A minibinder for a Streptosporangiales transcriptional regulator

A phenylalanine on a strand of the target, a transcriptional regulator from Streptosporangiales, offers an aromatic ring for a binder to gather around. Near it lie a proline and a short loop, and alongside runs a helical surface bearing threonines and arginines. The binder is a 69-residue miniprotein. Every structure and every change in binding described here comes from computation, and none from laboratory measurement.

Target sequence: MNLGPLERAIMDVIWDAQKSLLIREIQERLNDGAEKPLAYTTIQTVAERLVRKGLLSRAPERKAFRYGAARSRAEHLTELMLDALAESPDRSPVLSRFAQSVDLDDALRLLDELARRAGRGPAEQPPGWVPPPGQGD

Starting binder sequence: SESFDEEEAREAVEILEEGDPEEAEIYVDMIEDFLEEIRNNPDEEVSESVIERLEELKEYYEDLAEAQQ

A model of the two together, with the target as the first chain:
């Protein structure tokens, strides 16, 4: 769940690449313009740690492993949100505060997605809502 | 520089101890890279016990890789 700085940097490189990478390819991207280049073996050890944590998967390719993200960035972040919500014994006040705090455009997108999931038609809005031509809440 | 120190070498040993035997040939190459890094960075003073353990694991995976041929 909590990622150290190098772990996060490796995950960001792999998520941005949207494909599996060799350790050498990860190293090249992390060290591009870096003041303190990271050793291959350091990246190798951290990538293996990320596999152990379930954040990376690996597959053999010739005499090395390719490393890919086990889940997309969106899937990973969604899981973190659900885990946080699940810590509350009463989810109702947490959901209420989230709904009040989320950016309006995100709230409308979420409302549409929730309506679709519940079998309702798209664009079902609360009473009094008007579509924004740039209006804030 | 950012080198492979005692703590990282111990973690590498732990990873290799839990390794998948079917990937033995890759692990041999990984251990060779770890040992080379240790030799190239003597100021890190990786303990003899860790180096010996890496050498033991290298021999173990060499034997597994040969048996898989």

The binder meets the site mainly with two helices. From the first, E8 hydrogen-bonds to target T42, I15 rests against T45 and E48, and E11 and E18 form salt bridges with R49 and R52. The phenylalanine, target F65, is surrounded by binder E23 from the connecting loop and by I26, Y27 and M30 from the second helix. Binder F4, F34 and E37 all touch target T41. Each round makes one or two replacements in the running best, initially this starting design, and is judged against it.

The first round makes the replacement E23M, which is expected to hurt greatly. The binder's loop glutamate lies against target P60 and F65, but with methionine there the binder cannot be placed reliably. Methionine might seem a natural partner for two nonpolar rings, so the old contacts do not explain the result. The position may need some polar character.

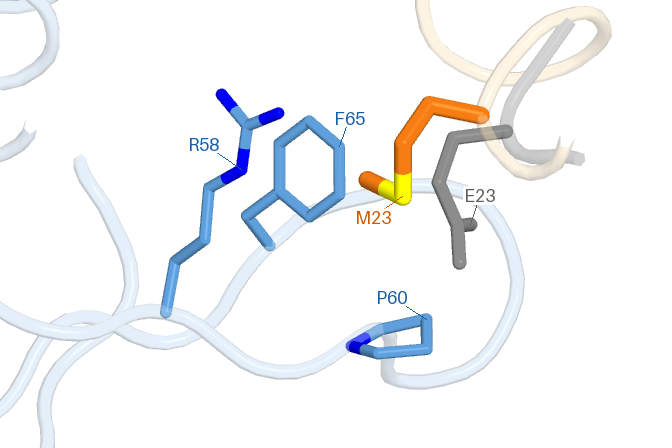
E23M overlaid on the earlier design's pose near target R58, P60 and F65, with the old side chain gray, the new one orange and target residues blue. Throughout, dashed lines are the polar contacts of just the one model drawn; the text counts only contacts that most of the models share.

Round two combines E18K with E25Q, and the pair is expected to hurt badly. Binder E18 forms a salt bridge with target R52, while E25 only grazes K63. The variant has no dependable docking arrangement. A lysine facing an arginine would turn attraction into repulsion, which makes E18K the likelier cause, although the two replacements are not tested apart.

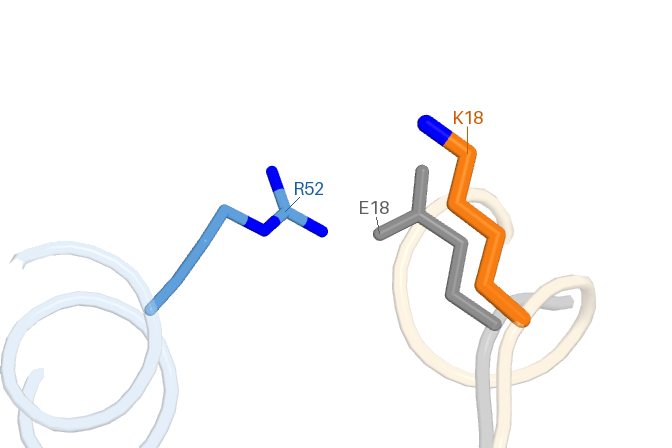
E18K overlaid on the earlier design's pose beside target R52.

Y27R, in round three, is expected to hurt. The tyrosine on the binder's second helix does two jobs, hydrogen-bonding to target R58 and leaning against F65. Arginine keeps neither contact and brings its positive charge close to that of R58. The position appears to suit a side chain that joins a flat nonpolar face to an uncharged polar tip.

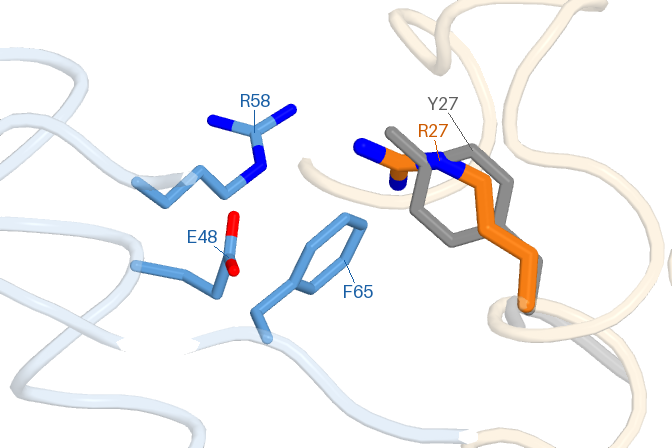
Y27R with target E48, R58 and F65.

In round four, E23A and I26F together are expected to hurt severely. Binder I26 nestles among target P60, K63, A64 and F65, and E23 covers part of the same patch. The variant's position on the target is uncertain. Alanine would withdraw surface while phenylalanine might crowd the space next to it, and either could be responsible.

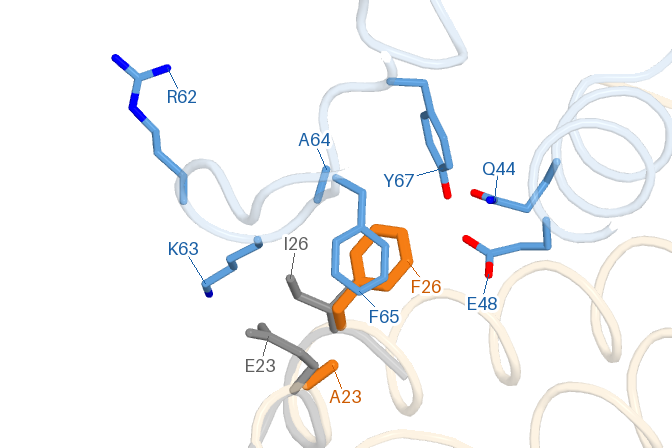
I26F and E23A overlaid on the earlier design's pose, with target Q44, E48, R62, K63, A64, F65 and Y67.

Round five tries I15T, and it is expected to hurt a great deal. The isoleucine, on the binder's first helix, lies against target T45 and E48, and with threonine no trustworthy complex emerges. Threonine keeps the branched shape but is smaller and more polar. Even beside polar target residues, then, a hydrocarbon side chain seems useful, probably because it covers their methyl and methylene groups.

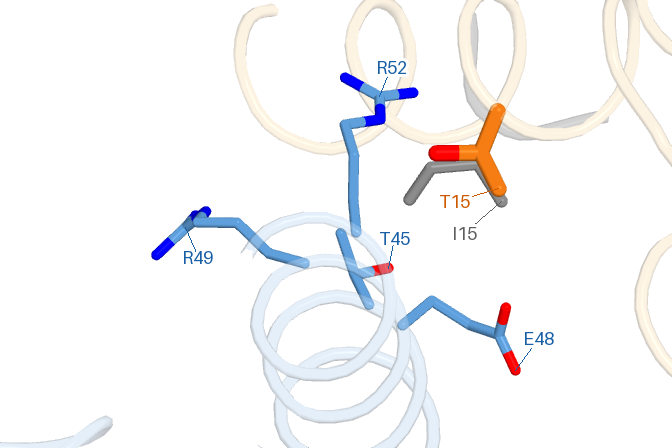
I15T overlaid on the earlier design's pose among target T45, E48, R49 and R52.

E23M returns in round six alongside I26V, a combination also expected to hurt greatly. Both original binder residues touch target P60 and F65, and the variant again lacks a reliable placement. Valine would shorten the reach of position 26 by one carbon. Since E23M does comparable damage alone, however, the round says little about valine.

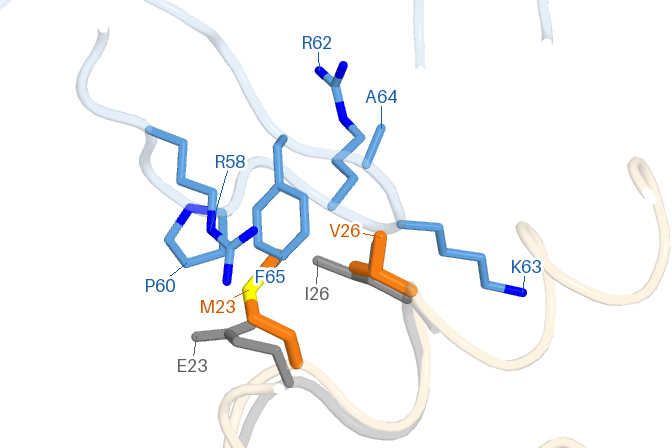
I26V and E23M overlaid on the earlier design's pose, with target R58, P60, R62, K63, A64 and F65.

Round seven pairs E8P with I26L and is expected to hurt heavily. The model cannot settle how this variant docks. Proline cannot supply the side-chain hydrogen bond that binder E8 makes to target T42, and it may disturb the first helix. Leucine has the volume of isoleucine but branches farther out, which could alter the fit around target F65. Their separate effects are unknown.

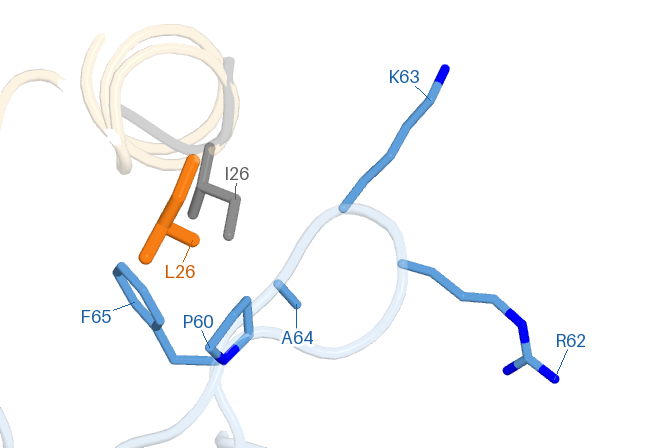
I26L overlaid on the earlier design's pose near target P60, R62, K63, A64 and F65.

The lone replacement E37L, in round eight, is expected to hurt badly. Glutamate on the binder's second helix rests against target T41, and with leucine the binding arrangement becomes doubtful. That modest contact hardly accounts for so large an effect. One possibility is that the spot favors a polar group, compatible with the threonine hydroxyl and surrounding water.

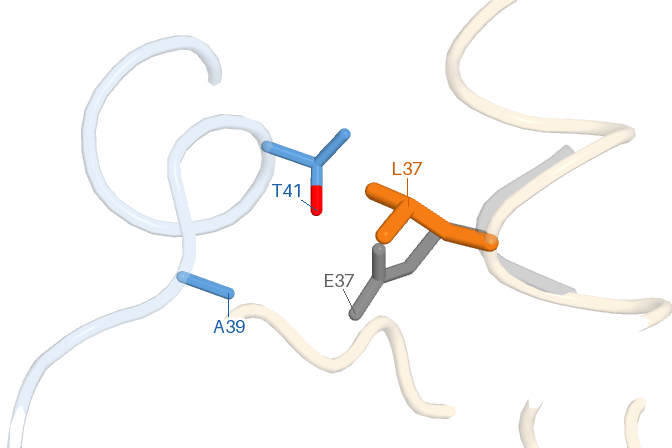
E37L overlaid on the earlier design's pose beside target A39 and T41.

For round nine the replacements are E8T and I26D, jointly expected to hurt severely. No convincing complex is obtained. Threonine shortens the binder side chain that hydrogen-bonds to target T42, while aspartate puts a charge where isoleucine meets P60, A64 and F65. Taking a carboxylate out of water and into nonpolar surroundings is costly, so suspicion falls mainly on I26D.

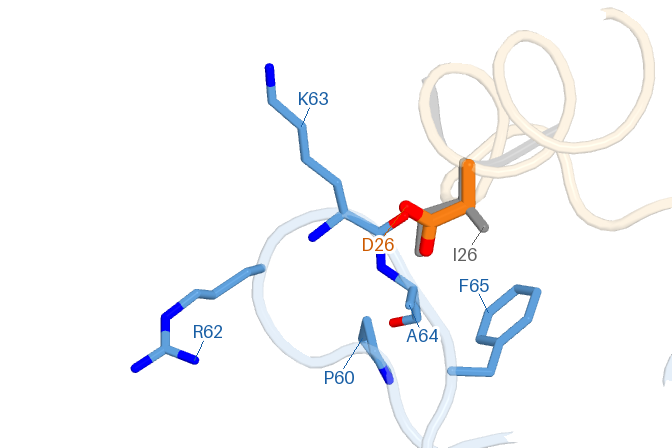
I26D overlaid on the earlier design's pose near target P60, R62, K63, A64 and F65.

Round ten, E2L with I26L, is expected to hurt greatly. Binder E2, in the N-terminal loop, touches target L38, an apparently reasonable partner for another leucine, yet the variant cannot be positioned with confidence. Both variants carrying I26L fare poorly, suggesting that the branching of isoleucine matters, though each has a second replacement. The starting design remains the running best.

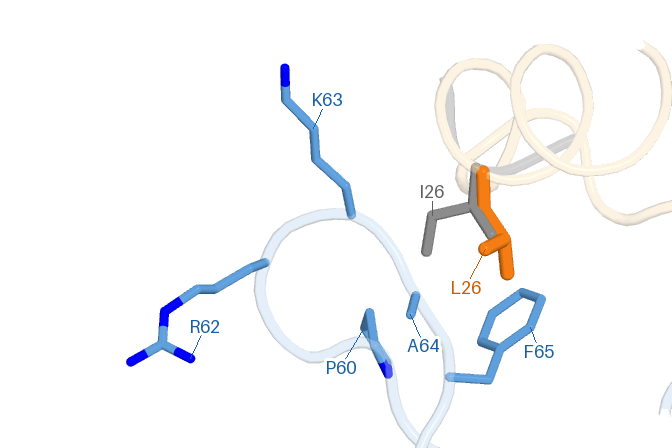
I26L overlaid on the earlier design's pose, with target P60, R62, K63, A64 and F65.

E23N is the replacement in round eleven, and it is expected to help. The binder's asparagine keeps the contact with target F65 but gives up the one with P60, so added contact is not the explanation. A neutral polar group may sit more comfortably by the ring than a carboxylate, or asparagine may suit the loop's shape. This variant becomes the running best.

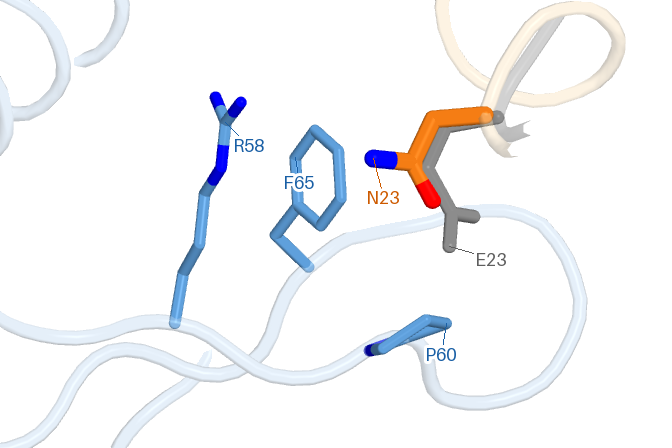
E23N with target R58, P60 and F65.

In round twelve, F34A is expected to hurt. The binder's phenylalanine lies across target T41 and Q44, whereas alanine only brushes T41. Binder E37 also loses its contact with T41. The large ring therefore seems both to cover this part of the target helix and to keep its neighbor in position.

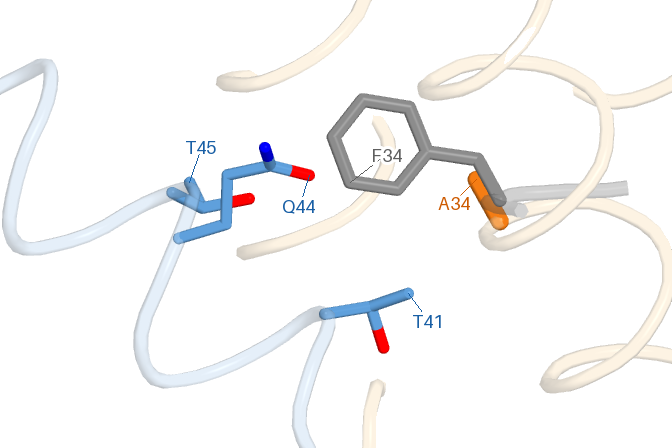
F34A with target T41, Q44 and T45.

Round thirteen brings S1T and E11M, which together are expected to hurt. Binder position 1 moves from a glancing touch on target T42 to a contact with L38, while E2 loses a contact it makes with target K36 in the running best. Methionine at position 11 still meets target T45 and lies along R49, but cannot form the glutamate's salt bridge. Losing that charge pair is a plausible cause, though the shifted N-terminus may contribute.

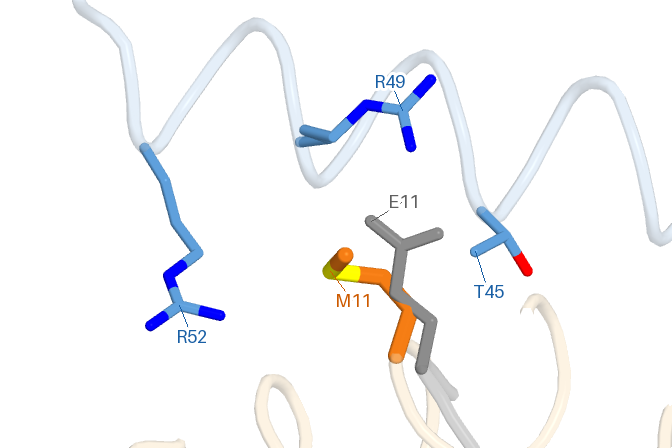
E11M with target T45, R49 and R52.

N23Y and D29N, made together in round fourteen, are expected to help. The binder's tyrosine regains target P60 while keeping F65. At position 29, where aspartate scarcely reaches target K63, asparagine lies against that residue and hydrogen-bonds to its backbone. An amide can donate a hydrogen bond, which a carboxylate cannot. Tyrosine offers a ring for the proline and, unlike methionine, retains a polar tip. The gain cannot be divided between them, and both enter the running best.

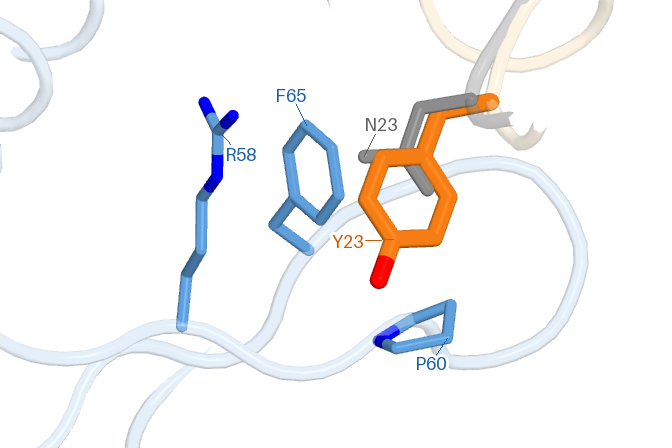
N23Y with target R58, P60 and F65.

Round fifteen joins I26P to E37N and is expected to hurt greatly. Proline at binder position 26 still meets target K63, A64 and F65 but loses P60, and asparagine at 37 hardly reaches T41. Farther off, the salt bridge from binder E18 to target R52 disappears, as does the contact of binder F34 with Q44. Such scattered losses suggest that the binder shifts, perhaps because proline distorts its second helix, but neither replacement is isolated.

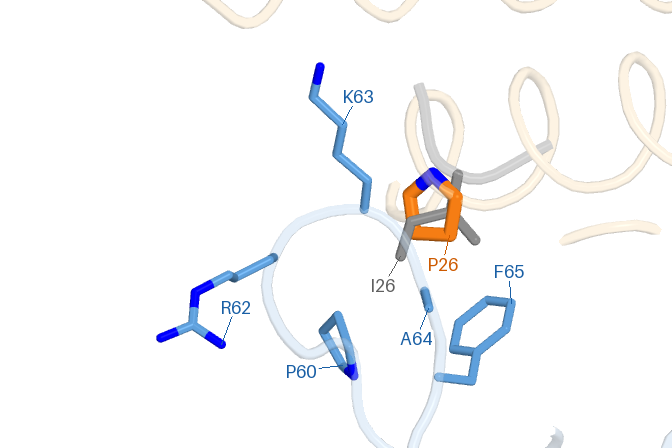
I26P with target P60, R62, K63, A64 and F65.

Round sixteen makes E8T and E37D, and the combination is expected to help. Threonine at binder position 8 gives up the hydrogen bond to target T42 but stays against that residue and adds a contact with T45. Aspartate at 37 keeps touching target T41 and gains a hydrogen bond to it. Shorter side chains may fit this threonine-rich surface more closely, though the credit belongs to the pair. The result also supports blaming I26D in round nine. Both replacements are carried forward.

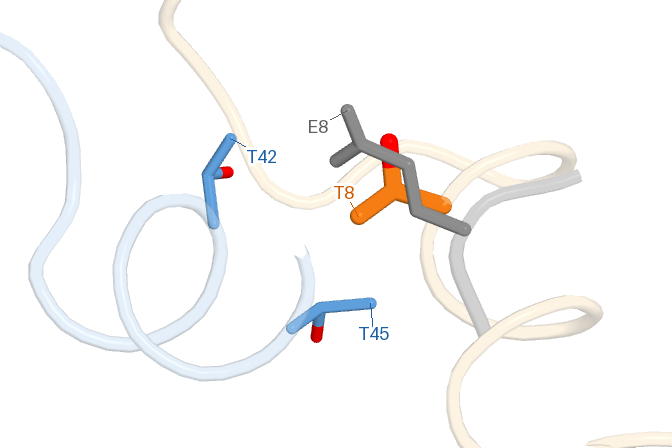
E8T with target T42 and T45.

This last variant is the best overall, carrying E8T, E23Y, D29N and E37D relative to the start. Its interface is modelled with confidence, and its predicted binding is far better than that of the starting design.

Final binder sequence: SESFDEETAREAVEILEEGDPEYAEIYVNMIEDFLEDIRNNPDEEVSESVIERLEELKEYYEDLAEAQQ

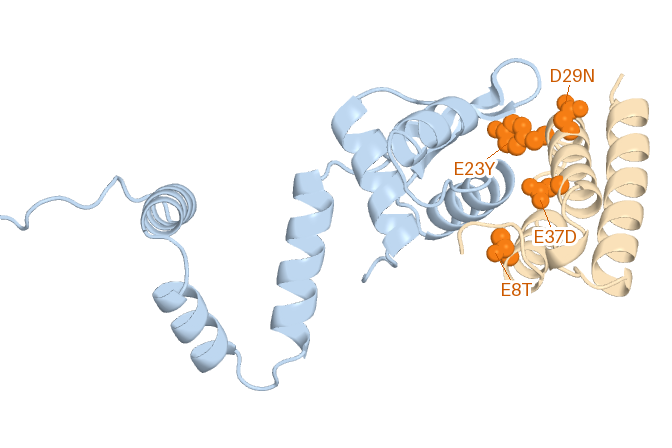
The whole final complex, with the target pale blue, the binder pale orange and side chains that differ from the start as orange spheres.

The predictions favor a binder that encloses target F65 and P60 with closely fitted side chains. Isoleucine is the choice at binder position 26, since every variant that changes it fares much worse, albeit always with a second replacement. Tyrosine at 27 serves both F65 and R58, with M30 alongside. Position 23 accepts asparagine, or tyrosine in company with an asparagine at 29 that bonds to the backbone of target K63.

Along the target's helical surface, the predictions favor hydrophobic bulk at binder I15 and F34, glutamates at 11 and 18 opposite R49 and R52, and the short polar pair T8 and D37 against the threonines. The binder's N-terminal loop adds backbone hydrogen bonds with target A39 and T42. The predictions weigh against positive charges facing the target's arginines, against shrinking I15 or F34, and against purely nonpolar side chains such as methionine at 23 or leucine at 37.